Engineer: The target is cysteine proteinase inhibitor 1-like, from Impatiens glandulifera.

Target sequence: MASQIHHHSKQFILIVLMFSLFYFTVDSTSRVGWSPISNPNKPKFVVIGKFAVSEHNTEAKTNLTFVNVVKGDIEVTDGAVTVTEYRLVIAAKDGGVVSNYKVLVSEEGEFQLRKLSYFTKL

Starting nanobody, numbered sequentially: EVQLVESGGGVVQPGGSLRLSCAASGFTFDTFLMYWYRQAAGIERELIAAILFSGGGSYVDSVKGRFTISRDNSENTMYLQMNSLRAEDTGLYYCARRDPESESTDELGSKIWGQGTLVTVSS

The predicted pose of the binder on its target:
Amino acid sequence: MASQIHHHSKQFILIVLMFSLFYFTVDSTSRVGWSPISNPNKPKFVVIGKFAVSEHNTEAKTNLTFVNVVKGDIEVTDGAVTVTEYRLVIAAKDGGVVSNYKVLVSEEGEFQLRKLSYFTKL
Amino acid sequence: EVQLVESGGGVVQPGGSLRLSCAASGFTFDTFLMYWYRQAAGIERELIAAILFSGGGSYVDSVKGRFTISRDNSENTMYLQMNSLRAEDTGLYYCARRDPESESTDELGSKIWGQGTLVTVSS
Repeated sequence: MASQIHHHSKQFILIVLMFSLFYFTVDSTSRVGWSPISNPNKPKFVVIGKFAVSEHNTEAKTNLTFVNVVKGDIEVTDGAVTVTEYRLVIAAKDGGVVSNYKVLVSEEGEFQLRKLSYFTKL
Repeated sequence: EVQLVESGGGVVQPGGSLRLSCAASGFTFDTFLMYWYRQAAGIERELIAAILFSGGGSYVDSVKGRFTISRDNSENTMYLQMNSLRAEDTGLYYCARRDPESESTDELGSKIWGQGTLVTVSS
């Protein structure tokens, strides 16, 4: 039926490809692994990056200044309480020198209870 | 070094209970989410529960209401209380922690694992 008109064969092919991509990306049990961040400048990722620098400064007695999120990925575990893990590379300034840092931040629920698990200079 | 050691597995009849432990060392226990996975023969490890920072658990549907995950931060130990056990709960049970140094985008490949403890539910 979708191919009754000569130009609909391209639409049918695109629809089939879209469904095939959907099947390959939909996990039957939970989210598949880590999903890359397409826009690291989104406010949420900036908030997570700033949190990581602030927590690291407190714990390590440092004075880094957050610059930006460079890249990263996220993994969401859904259940009674949603849990999101952020694996980011961020830029931060230390005494005039900008360096990149790998960080792991976990966030529980809608009230945004967060923990910094990992912060290391690259 | 990071170590995770599971214990408490055994043989139990259907409807029975077991309590698993995961003893953790080598890291700041209360800053990591911790996980229980199980692996039945012939299938890939599957997530069954995660321990929340609030002290509660997040569970897959197949164990909700029967299993309870908990942690004791003073003992660096996570627990899995398993009640109303069924034959399909038979398997090797692993605790896991996120591996922040991993470059894997795979769920299983991005974690640090214990050696597992065997649970057999049979008549």

All structures and binding effects here are computed predictions, not measurements.

What does E101D do in the binder's CDR3?

Analyst: It is predicted to diminish binding. E101 rests against target Y118, and a side chain one carbon shorter may reach that ring less well. The variant cannot be placed reliably, so its contacts are unknown.

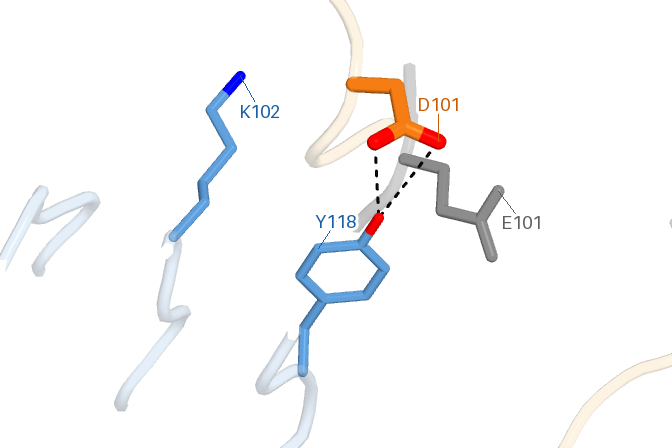
E101D near target K102 and Y118, with the old side chain gray, the new one orange and target residues blue. Throughout, dashed lines are the polar contacts of just the one model drawn; the text counts only contacts that most of the models share.

Engineer: And L33H, in CDR1?

Analyst: A predicted loss. Leucine lies against target V83, E85 and S106, all on strands. Histidine yields no dependable model; its polar ring may cover this patch poorly.

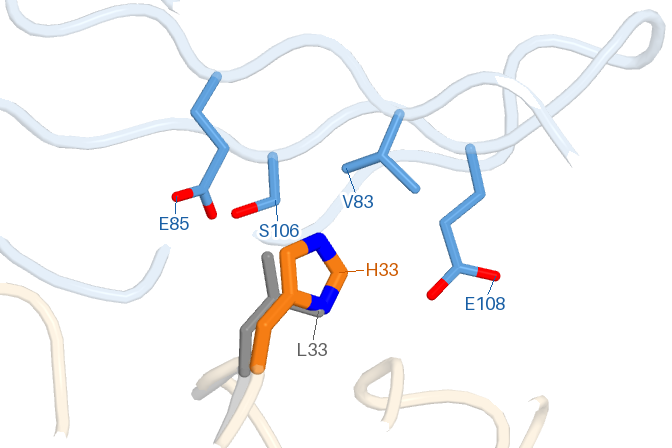
L33H beside target V83, E85, S106 and E108.

Engineer: How about L52K+E101D, spanning CDR2 and CDR3?

Analyst: That design is predicted to bind far worse, and its position on the target is uncertain. Binder L52 ordinarily touches target V81 and E108. Since E101D alone costs less, lysine probably adds damage, perhaps by putting a charge against the valine.

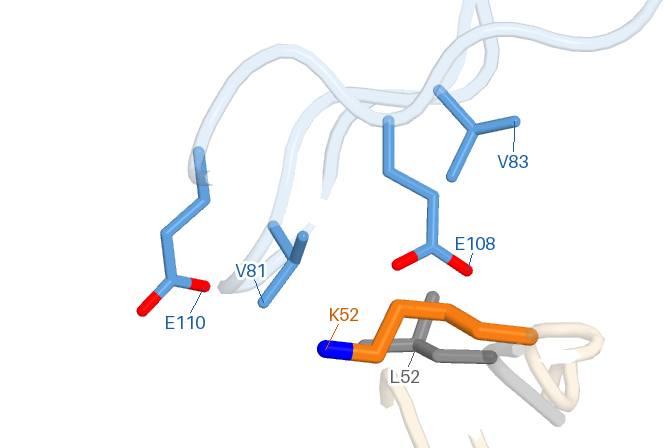
L52K with target V81, V83, E108 and E110.

Engineer: What about L52N alone?

Analyst: A large predicted loss, again without a trustworthy complex. Asparagine is uncharged, so the likely problem it shares with lysine is giving up leucine's hydrophobic fit against target V81. The starting sequence remains the working design.

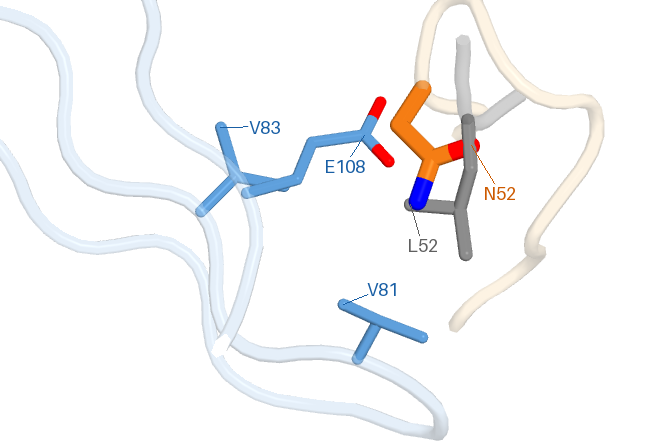
L52N near target V81, V83 and E108.

Engineer: What happens with S58N, also in CDR2?

Analyst: It is predicted to boost binding and enters the working design. Serine only grazes the target loop from D78 to V81. Asparagine sits against G79 and hydrogen-bonds to the backbone of A80 and V81 in that loop. The amide's extra reach apparently outweighs a lost hydrogen bond between the binder's S102 backbone and target K102.

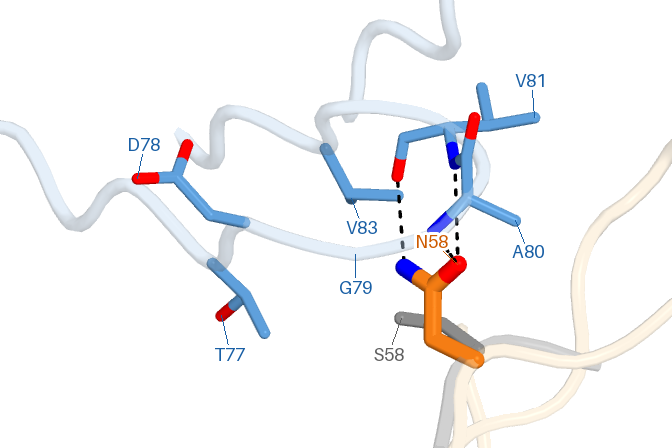
S58N beside target residues T77 to V81 and V83.

Engineer: And S54R+N58G, both in CDR2?

Analyst: The pair is predicted to diminish binding sharply, and no reliable arrangement emerges. Glycine removes the amide that bonds to target A80 and V81, while arginine replaces a small hydroxyl bonded to target E108. Either could be responsible, and offering E108 an opposite charge does not rescue the design.

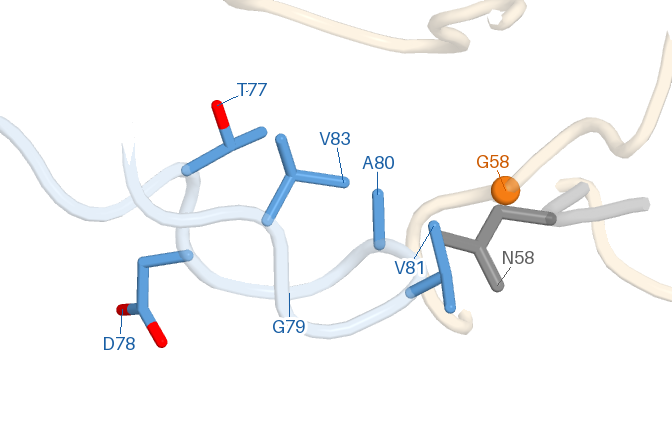
N58G with target residues T77 to V81 and V83.

Engineer: How does K111N fare in CDR3?

Analyst: It gives a predicted gain and joins S58N in the working design. Neither residue holds a steady target contact here, so there is no direct explanation. Elsewhere, binder F32 meets target L104 and the binder's D99 backbone bonds to target R87, while binder R98 leaves L104 and binder S110 loses its hydrogen bond to target W34.

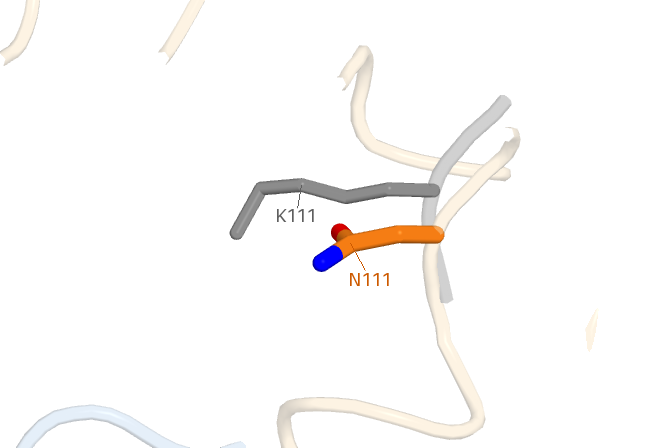
K111N, with no target residue close enough to draw.

Engineer: Back in CDR1, what does L33T do?

Analyst: Predicted binding is about unchanged, so leucine stays. Threonine trades packing against target V83, E85 and S106 for a hydrogen bond to E85. Binder R98 loses its salt bridge to that glutamate, while other contacts appear, including binder T31 with target K115. These changes seem to cancel.

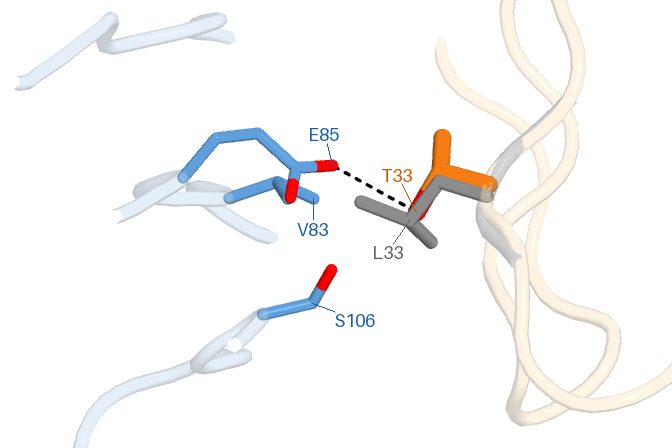
L33T next to target V83, E85 and S106.

Engineer: And N58F in CDR2?

Analyst: It is predicted to bind much worse. The ring leans on target T77 and G79 but cannot reproduce asparagine's hydrogen bonds to the A80 and V81 backbone. That suggests this target loop needs a polar partner more than added bulk.

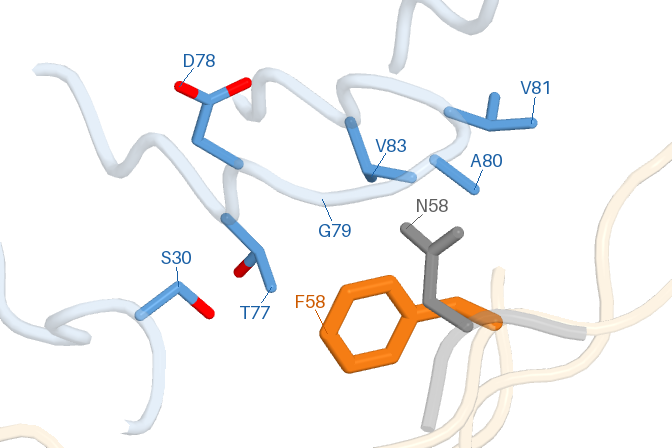
N58F among target S30, T77 to V81, and V83.

Engineer: What about L33F+R98P, in CDR1 and CDR3?

Analyst: A large predicted gain, and both swaps enter the working design. F33 keeps leucine's contacts with target V83, E85 and S106 and extends to E107 and E108. P98 still touches target E85, but gives up arginine's salt bridges to E75 and E85 and its contact with W34. Binder Y35 and Y37 also engage target R31. The broader ring may cover the strands better, and proline may stiffen CDR3, but neither swap can be credited alone.

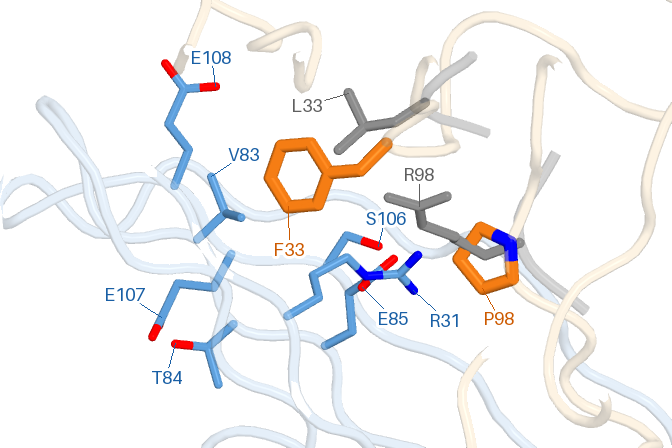
L33F+R98P with target R31, V83 to E85, and S106 to E108.

Engineer: From there, what does F33H do?

Analyst: It is predicted to diminish binding. Histidine touches target V83 and E108 and hydrogen-bonds to E85 and E108, but no longer covers S106 or E107. Binder D30, T31 and Y35 also lose hydrogen bonds. The new polar bonds apparently do not repay those losses.

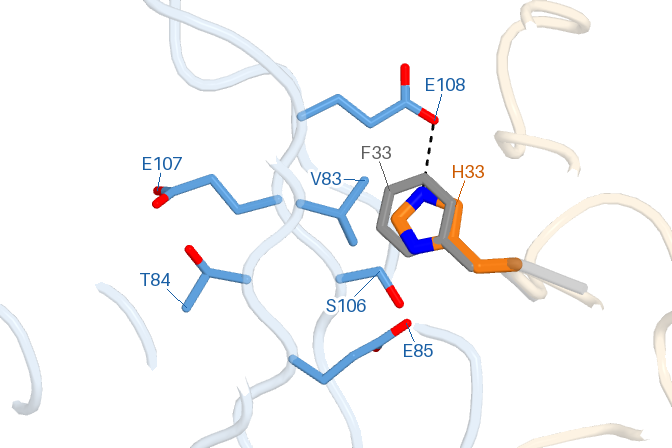
F33H against target V83 to E85 and S106 to E108.

Engineer: And N111Y in CDR3?

Analyst: A predicted loss. In the working design, N111 now hydrogen-bonds to target R31. Tyrosine does too, and also touches and bonds to target E75. However, binder T105 loses its backbone pairing with target W34, and binder L47 and P98 part from target S30 and E85, respectively. Fitting the larger ring may disturb the surrounding interface.

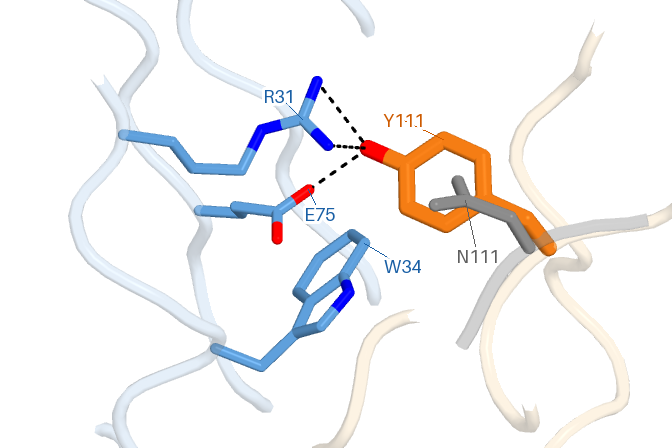
N111Y near target R31, W34 and E75.

Engineer: How does T31S+A50K do, across CDR1 and CDR2?

Analyst: It is predicted to bind far worse. Binder S31 touches target S117 but lacks threonine's backbone hydrogen bond to it. Where A50 only brushes target T77, lysine bonds to it, contacts target V83 and forms a salt bridge with target E85. Meanwhile, binder Y35 and Y37 let go of target R31. Lysine may crowd the interface, though the two swaps' effects cannot be separated.

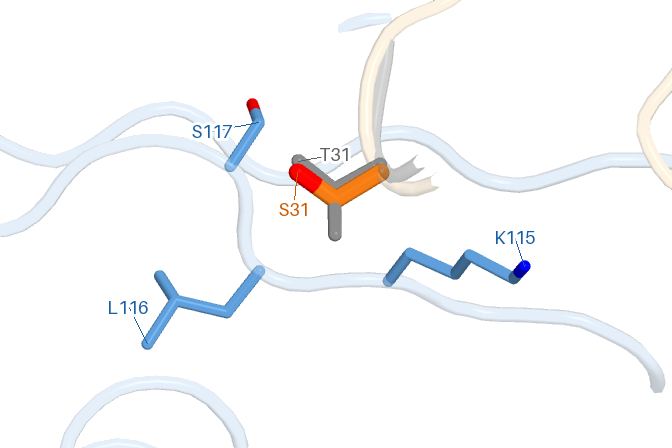
T31S beside target K115, L116 and S117.

Engineer: What about N111D in CDR3?

Analyst: A large predicted loss, with no credible placement of the binder. Asparagine's partner, target R31, might seem to welcome an acid, but target E75 is also nearby and could repel it. That explanation is tentative.

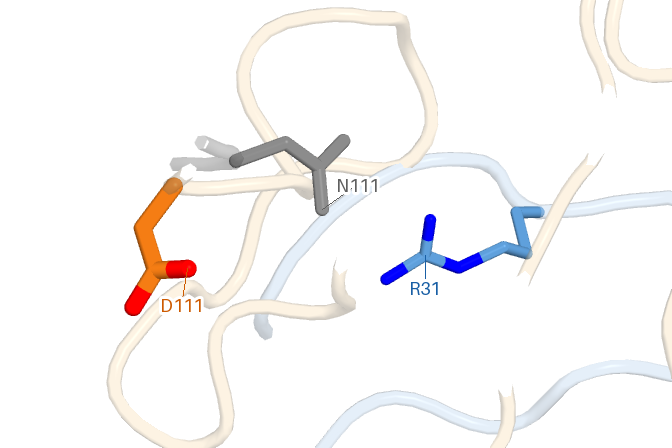
N111D laid onto the earlier design's pose, with target R31.

Engineer: And S54N in CDR2?

Analyst: It is predicted to bind worse. Serine hydrogen-bonds to target E108 through both backbone and side chain, whereas asparagine merely skims target E108 and L113. The binder's T31 backbone also loses its bond to target S117. The spacing here probably suits a short hydroxyl.

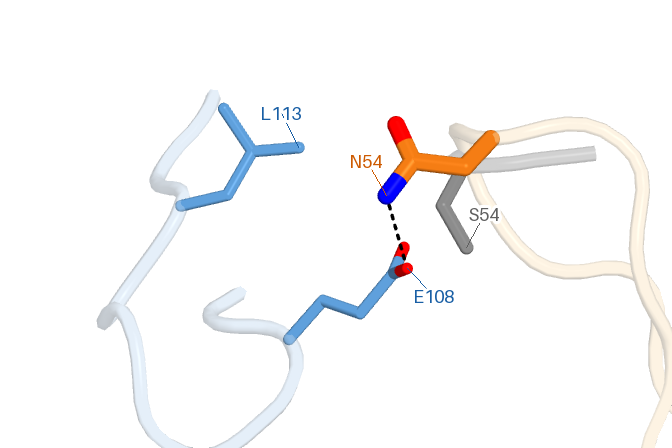
S54N next to target E108 and L113.

Engineer: What does P100L+E107D do in CDR3?

Analyst: It is predicted to diminish binding greatly. Leucine keeps proline's contacts with target L104 and Y118 and adds packing against R87 and K102, while its backbone bond moves from K102 to Y118. Binder D107 forms a salt bridge with target R31, which glutamate simply lies against. But the binder shifts, its Y35 and Y37 lose that arginine, and its D30 loses a backbone bond to target K115. Losing proline's rigidity could contribute, though neither swap is isolated.

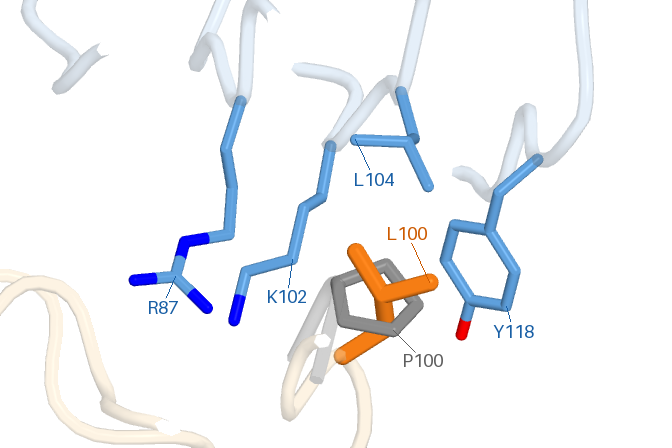
P100L with target R87, K102, L104 and Y118, the old binder laid onto the new pose.

Engineer: And L52R in CDR2?

Analyst: A large predicted loss, leaving the complex unresolved. Arginine could in principle pair with target E108, but like lysine and asparagine, it probably cannot replace leucine's nonpolar contact with target V81.

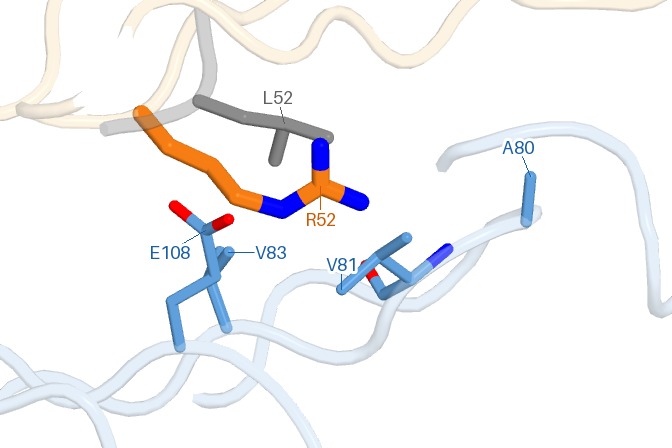
L52R laid onto the earlier design's pose, with target A80, V81, V83 and E108.

Engineer: Which design ranks highest overall?

Analyst: L33F+S58N+R98P+K111N, which has a confidently modelled interface and is predicted to bind far better than the start.

Its sequence: EVQLVESGGGVVQPGGSLRLSCAASGFTFDTFFMYWYRQAAGIERELIAAILFSGGGNYVDSVKGRFTISRDNSENTMYLQMNSLRAEDTGLYYCARPDPESESTDELGSNIWGQGTLVTVSS

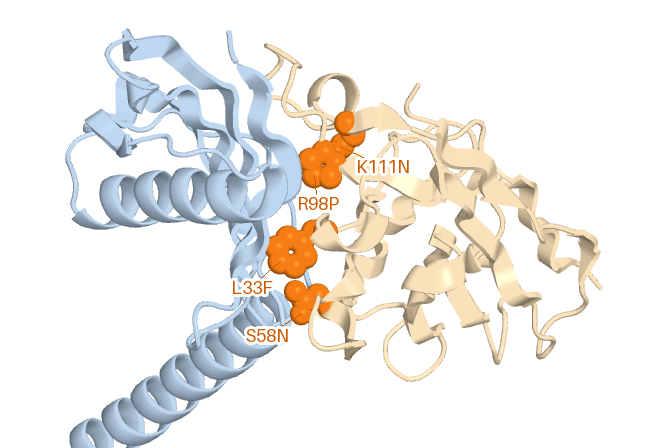
The whole final complex, with the target pale blue, the binder pale orange and side chains that differ from the start as orange spheres.

Engineer: What does this target want from a binder?

Analyst: The predictions favor nonpolar cover around target V81, V83 and E108, with leucine at binder position 52 and phenylalanine at 33, the latter together with proline at 98. They favor compact, neutral hydrogen-bonding side chains elsewhere on the binder: S54 for target E108, N58 for the target's A80 and V81 backbone, and N111 for target R31. They also favor keeping binder P100 and E101 against target Y118, and binder Y35 and Y37 against target R31.

On the binder, they argue against polar or charged residues at 52, histidine at 33, larger residues at 54, phenylalanine at 58, aspartate at 101, and tyrosine or aspartate at 111. An added salt bridge or hydrogen bond often brings no predicted gain when established contacts are lost along with it.